# Side-chain substitutions in a minibinder against a Flavobacterium HEPN domain

An exposed isoleucine, set on a helix among lysines, arginines and small polar residues, marks the middle of the site examined here. It belongs to a HEPN domain-containing protein from Flavobacterium, the target of a helical minibinder of 93 residues. All structures and outcomes that follow are predictions from a structural model, plausible but not verified by measurement.

Target sequence: MSEYITKSLNNFESAELLFDNEKYSSSIHCVYYSTYQIILYILKYKLNNEWDSFQERKYAESLNSKNFKEDSHNLTISFIKENITTTNETFGRLFDSKIGILKRYRHTADYKEDAIDTRTATISLDLSRTINDELIKHFAL

Starting binder: RRRRLSRRERRRRRRERLREIEEDFADYLDELFKDAANFFKAYREYLNGDDPASHAKDLKEQLELILYLLLMFLPEFEQDIDELEEEEEEEEQ

The central isoleucine is target Ile101, and the binder meets the surface around it with two helices. Substitutions are always made in the binder, and each mutant is built on, and compared with, the best design so far.

## 1. Positions 24, 45, 65 and 71

Predicted engagement of the target wanes sharply in a mutant combining aspartate 24 to asparagine, glutamate 45 to glycine, leucine 65 to tyrosine and leucine 71 to tyrosine. The first two remove helix 1 salt bridges to target Lys112 and Arg93. On helix 2, a bulky ring replaces Leu65, which rests against target Ser97, Lys98 and Ile101. No reliable complex emerges, and no single substitution can be blamed. The starting design is kept.

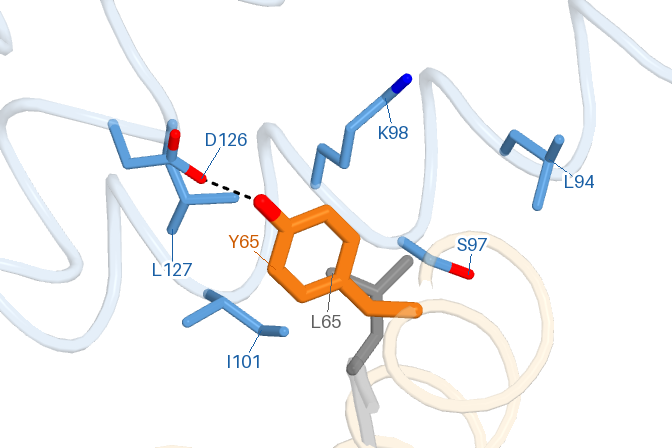
Leucine 65 to tyrosine, with the old side chain in gray, the new one in orange and target residues, including Ser97, Lys98 and Ile101, in blue. In every panel, a dashed line is a polar contact in that particular model; only those that persist from model to model count as bonds in the text.

## 2. Position 65

Once leucine 65 to tryptophan is introduced alone, the modelled interaction weakens greatly. The mutant has no dependable placement on the target and is discarded. Leucine fits against target Ile101 and the neighbouring Ser97 and Lys98, where a large, rigid indole probably lacks room.

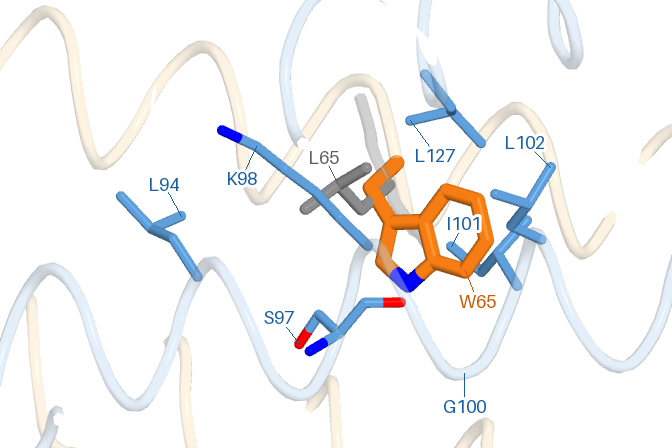
Leucine 65 to tryptophan, laid onto the earlier design's pose near target Ser97, Lys98 and Ile101.

## 3. Position 34

Judged against the best design so far, lysine 34 to tyrosine confers diminished predicted binding. On helix 1, Lys34 lies against target Asp96 and forms a salt bridge with it. Tyrosine cannot supply that positive charge, which may be why the complex becomes uncertain. Lysine stays.

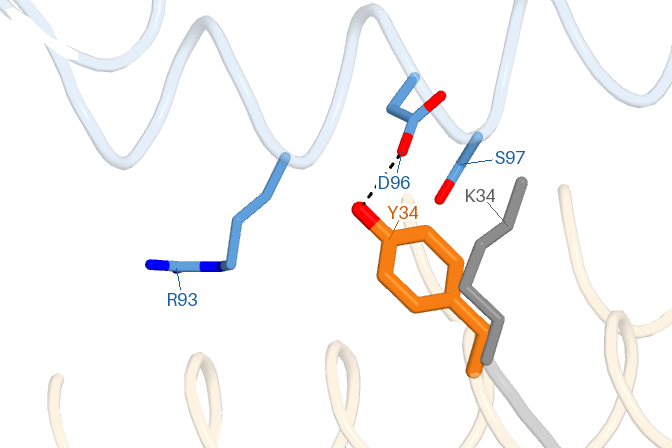
Lysine 34 to tyrosine, near target Arg93, Asp96 and Ser97.

## 4. Position 38

In the asparagine 38 to tyrosine mutant, the predicted interaction is strengthened. The helix 1 asparagine touches target Arg93 and hydrogen-bonds to Ser97. Tyrosine gives up that bond but lies against both Arg93 and Asp96, hydrogen-bonding to the latter. A broad ring with a polar tip plausibly suits this pair of charged side chains. Elsewhere, binder Leu71 settles against target Arg119. This mutant becomes the best design so far.

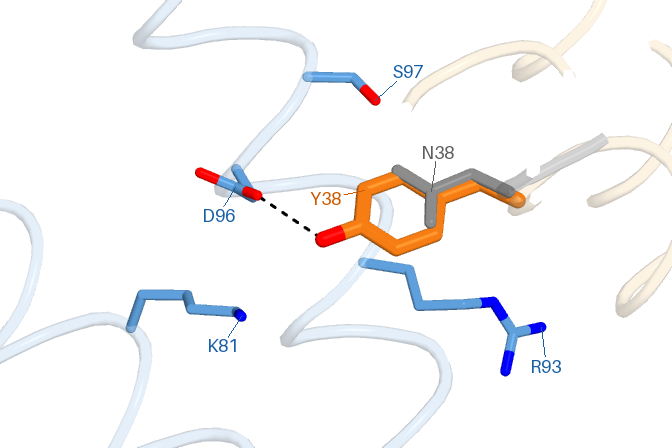
Asparagine 38 to tyrosine, with target Lys81, Arg93, Asp96 and Ser97.

## 5. Positions 31, 41, 65 and 76

With glutamate 31 to aspartate, lysine 41 to glutamate, leucine 65 to phenylalanine and glutamate 76 to glutamine, computed binding drops. Binder Asp31 keeps a salt bridge to target Arg104, and Glu41 gains one to Arg93. However, Phe65 leaves target Ser97 and Ile101 for Leu94 and Leu127, while Gln76 loses its hold on Asp114.

The whole binder shifts, breaking the bridge from its Asp24 to target Lys112 and bringing its Glu16 and Glu20 near the acidic target residues Glu113 and Asp114. These costs appear to outweigh the new charge pair, and the mutant is set aside.

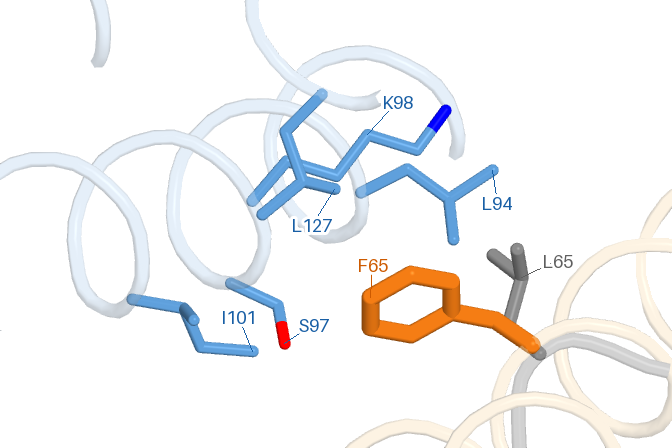
Leucine 65 to phenylalanine, with the old binder laid onto the new pose near target Leu94, Lys98, Ile101 and Leu127.

## 6. Positions 24, 58, 69 and 76

There is reason to expect that aspartate 24 to asparagine, aspartate 58 to asparagine, leucine 69 to phenylalanine and glutamate 76 to tyrosine together make binding much weaker. They remove the charge paired with target Lys112, alter the contacts with Thr90 and Asp114, and enlarge a side chain resting on Ile101. Without a credible complex their effects cannot be separated, and none is retained.

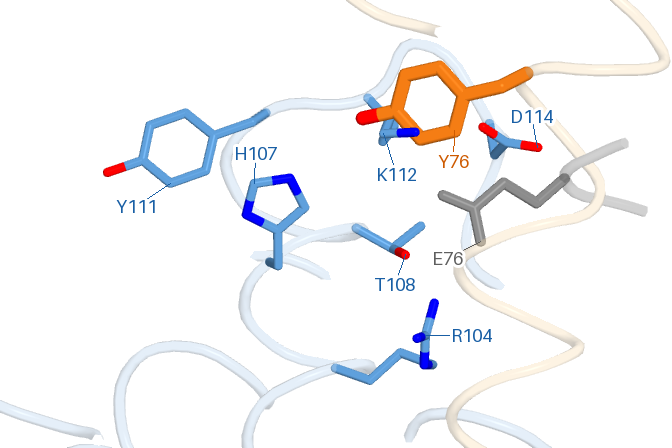
Glutamate 76 to tyrosine, laid onto the earlier design's pose near target Arg104, Thr108, Lys112 and Asp114.

## 7. Position 83

Predicted engagement persists essentially unchanged with glutamate 83 to glycine. The glutamate, far along helix 2, lies near target Glu113, and glycine removes this like-charge approach without adding a lasting contact. Any repulsion at this edge is presumably minor. The substitution is not carried forward.

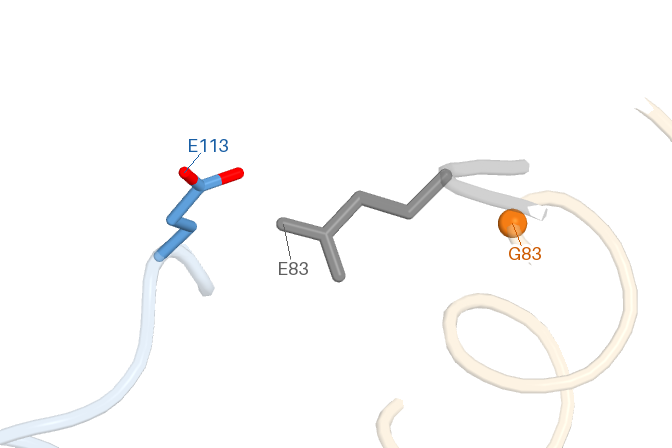
Glutamate 83 to glycine, near target Glu113.

## 8. Position 68

Once tyrosine 68 to glutamate is introduced, the modelled interaction remains much as it was. The helix 2 tyrosine covers target Ile101, Ile123 and Leu127 and makes a backbone hydrogen bond with Tyr105. Glutamate still reaches both isoleucines, hydrogen-bonds to Tyr105 and adds a salt bridge to Arg119. The charge pair may offset the reduced nonpolar coverage. With no net gain, tyrosine stays.

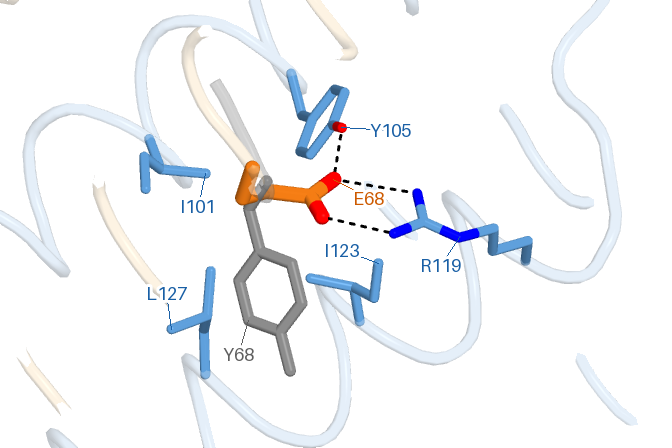
Tyrosine 68 to glutamate, among target Ile101, Tyr105, Arg119, Ile123 and Leu127.

## 9. Positions 35, 42, 65 and 68

Against the best design so far, aspartate 35 to threonine, alanine 42 to glutamine, leucine 65 to isoleucine and tyrosine 68 to valine confer far poorer predicted binding. The original Asp35 hydrogen-bonds to target Ser97, Ala42 grazes Arg93, and Leu65 and Tyr68 share Ile101. Threonine, isoleucine and valine branch close to the backbone, which could disturb both helix and packing, but no trustworthy structure is available to confirm this. The mutant is dropped.

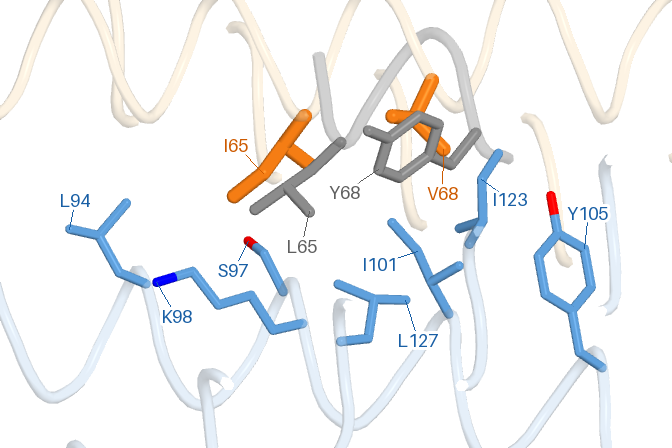
Leucine 65 to isoleucine and tyrosine 68 to valine, near target Lys98, Ile101, Tyr105 and Ile123.

## 10. Positions 35, 38, 41 and 58

In the mutant carrying aspartate 35 to glutamine, tyrosine 38 to aspartate, lysine 41 to serine and aspartate 58 to glutamate, the predicted interaction is weakened. Binder Gln35 hydrogen-bonds to the backbone of target Ser97, Ser41 still touches Arg93, and Glu58 gains a hydrogen bond to Thr90 and a salt bridge to Arg93. Yet Asp38 puts a negative charge beside target Asp96, where tyrosine offered a hydrogen bond, and binder Glu61 loses its bridge to Lys98. These losses may dominate, though neither is isolated. The set is not kept.

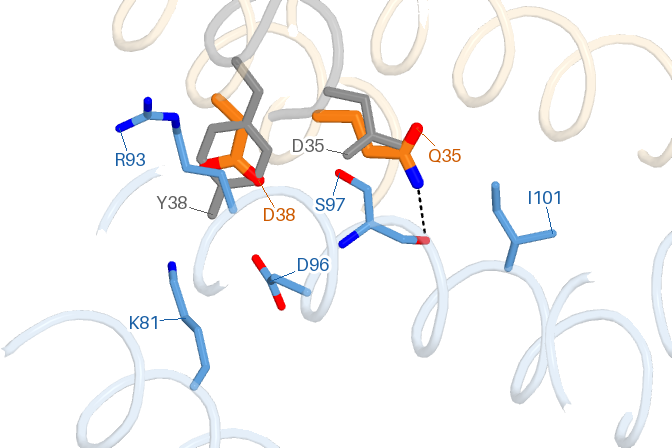
Tyrosine 38 to aspartate and aspartate 35 to glutamine, near target Arg93, Asp96, Ser97 and Ile101.

## 11. Position 34

With lysine 34 to arginine, computed binding holds steady. Arginine preserves both the packing and the salt bridge with target Asp96, suggesting that either long, basic side chain serves here. Lysine is retained.

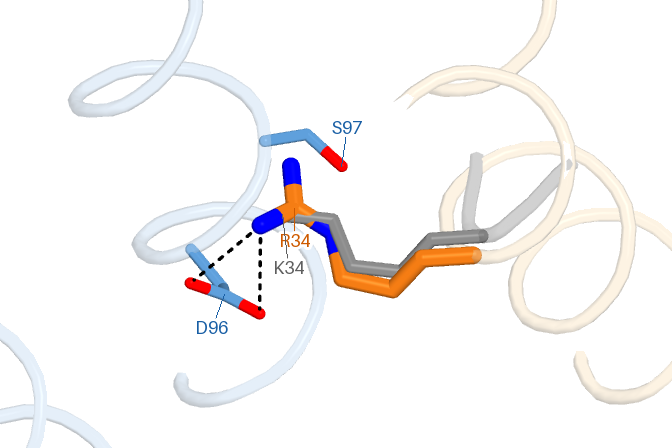
Lysine 34 to arginine, beside target Asp96 and Ser97.

## 12. Positions 28, 31, 68 and 71

Tyrosine 28 to phenylalanine, glutamate 31 to lysine, tyrosine 68 to aspartate and leucine 71 to phenylalanine are together expected to make binding far weaker. The original Tyr28 and Leu71 lie against target Arg104 and Arg119, respectively. Lysine reverses the charge that paired with Arg104, and aspartate may be too short to cover target Ile101 and Ile123 as tyrosine and glutamate do. Both explanations remain tentative because no convincing complex forms. The mutant is discarded.

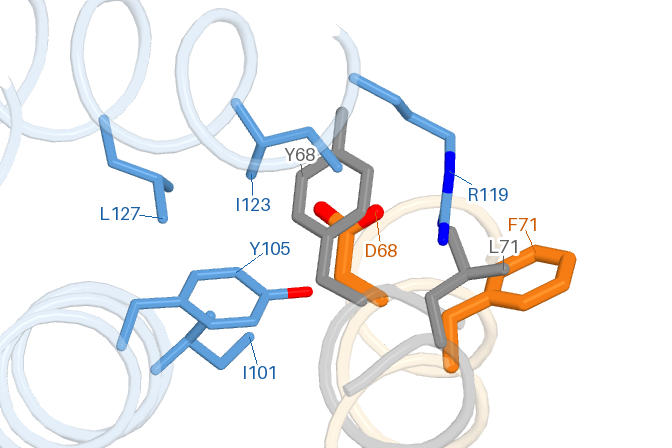
Tyrosine 68 to aspartate and leucine 71 to phenylalanine, near target Ile101, Tyr105, Arg119 and Ile123.

## 13. Position 88

Modelled engagement is about the same with glutamate 88 to aspartate. Neither side chain makes a persistent contact with the target from this end of helix 2, and the charge is conserved. The substitution is not adopted.

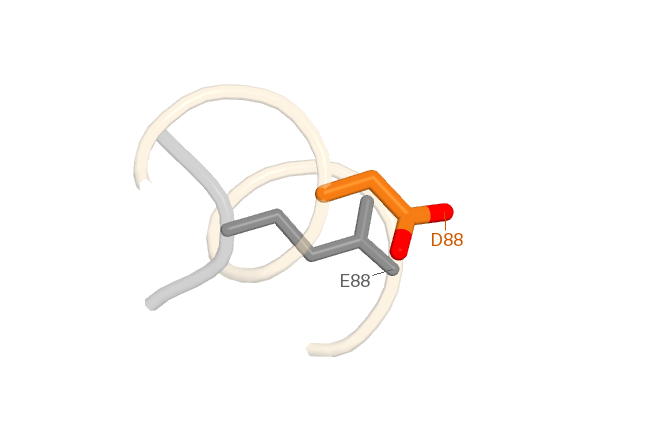
Glutamate 88 to aspartate, with no target residue close enough to be drawn.

## 14. Position 58

Once aspartate 58 to serine is introduced, the predicted interaction weakens severely. On helix 2, Asp58 simply rests against target Thr90, a contact too modest to explain why the binder no longer finds a reliable position. Its charge or its shape may matter in ways the contacts do not reveal. Aspartate stays.

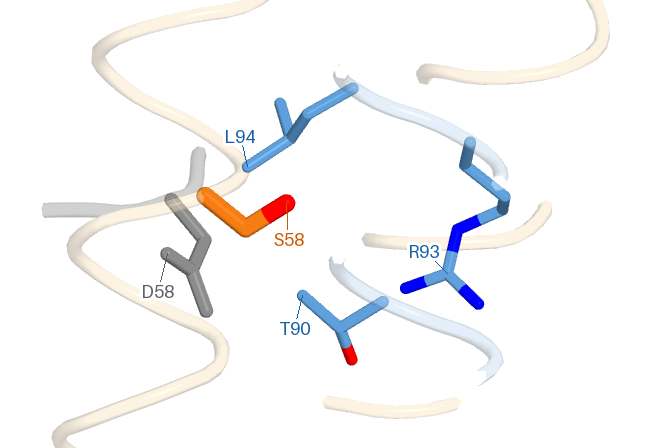
Aspartate 58 to serine, near target Thr90, Arg93 and Leu94.

## 15. Position 71

Judged against the best design so far, leucine 71 to valine confers no appreciable change in predicted binding. The smaller side chain still lies against target Arg119, so this helix 2 contact apparently does not need leucine's full length. Valine is not carried forward.

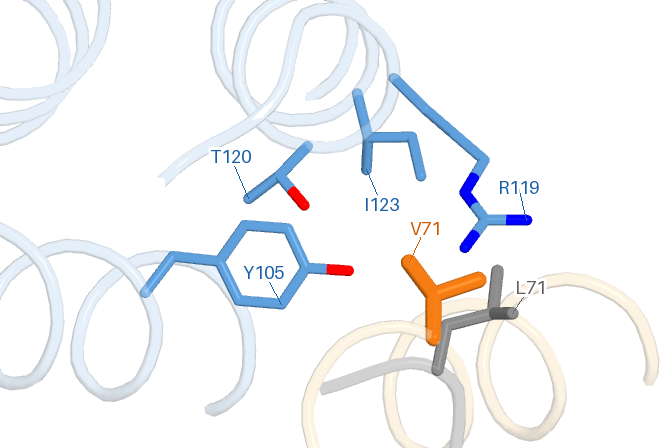
Leucine 71 to valine, near target Tyr105, Arg119, Thr120 and Ile123.

## 16. Position 34

In the lysine 34 to phenylalanine mutant, the modelled interaction is greatly weakened. The salt bridge to target Asp96 becomes impossible, and the binder's placement is again uncertain. Alongside the tyrosine and arginine results, this points to a need for positive charge here. Lysine is kept.

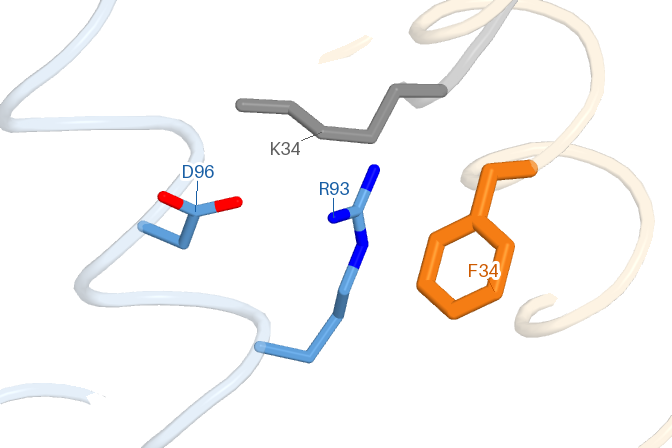
Lysine 34 to phenylalanine, near target Arg93 and Asp96.

## 17. Position 62

With glutamine 62 to threonine, computed binding falls steeply. From helix 2, glutamine lies along target Leu94 and hydrogen-bonds to Ser97. Threonine is polar too, but probably too short to do both. No well-defined complex results, and glutamine remains.

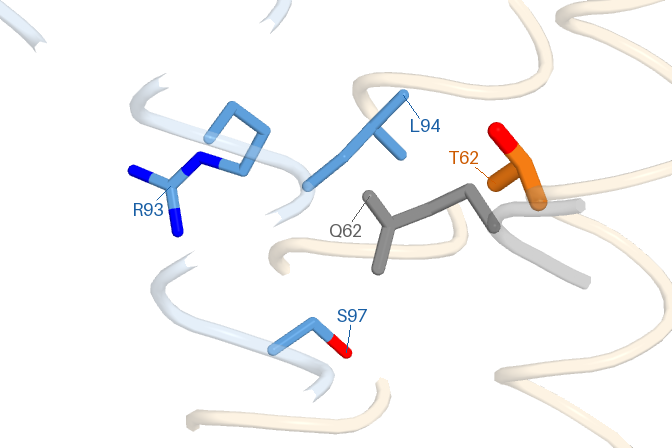
Glutamine 62 to threonine, near target Arg93, Leu94 and Ser97.

## 18. Positions 28, 35, 71 and 72

There is reason to expect that tyrosine 28 to phenylalanine, aspartate 35 to methionine, leucine 71 to glutamate and methionine 72 to glycine together make binding stronger. Binder Met35 exchanges a hydrogen bond to target Ser97 for packing against Ser97 and Ile101, and Glu71 turns a simple contact with Arg119 into a salt bridge. Phe28 only brushes target Arg104, on which binder Leu69 now rests, while Gly72 surrenders most of methionine's contact with Tyr105 and Thr108.

The added coverage of Ile101 and the new charge pair are plausible sources of the gain, but neither is tested alone. All four substitutions are carried forward.

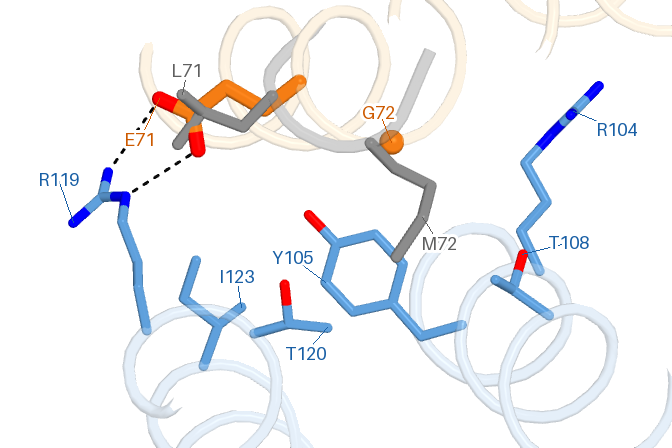
Leucine 71 to glutamate and methionine 72 to glycine, near target Tyr105, Thr108, Arg119 and Ile123.

## The resulting design

The best design overall is mutant 18, which differs from the start by Phe28, Met35, Tyr38, Glu71 and Gly72. Its interface is modelled with confidence, and its predicted binding is far better than that of the starting design.

Final binder: RRRRLSRRERRRRRRERLREIEEDFADFLDELFKMAAYFFKAYREYLNGDDPASHAKDLKEQLELILYLLEGFLPEFEQDIDELEEEEEEEEQ

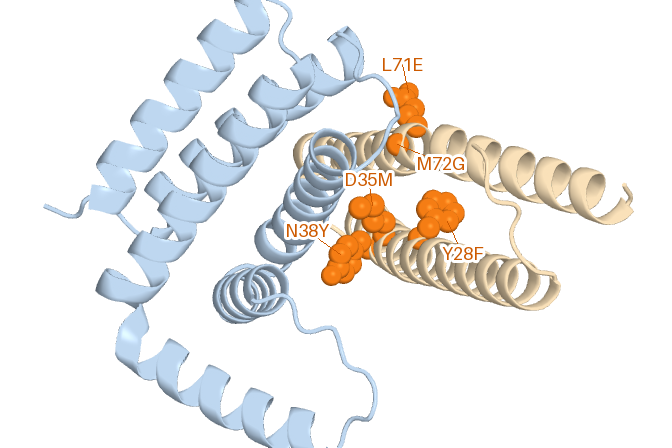
The whole final complex, with the target in pale blue, the binder in pale orange and the side chains that differ from the start as orange spheres.

## What the target asks of a binder

The predictions favor flexible nonpolar side chains around target Ile101, supplied by binder Leu65 and Met35, with tyrosine or glutamate at position 68 reaching across to Ile123. Beside this centre they favor Gln62 against target Leu94 and Ser97, Tyr38 over Arg93 and Asp96, lysine or arginine at position 34 opposite Asp96, and Asp58 beside Thr90.

Around the rim, the favored design answers basic target residues with acids: binder Asp24 with Lys112, Glu31 with Arg104, Glu45 with Arg93, Glu61 with Lys98 and Glu71 with Arg119. None of these pairings is tested in isolation. Binder positions 83 and 88 appear to contribute little.

The predictions argue most directly against aromatic rings at binder position 34, tryptophan at 65, serine at 58 and threonine at 62. With less certainty, since the evidence comes from combined substitutions, they also discourage other replacements for Leu65, an acid at position 38 facing target Asp96, and a base at position 31 facing target Arg104.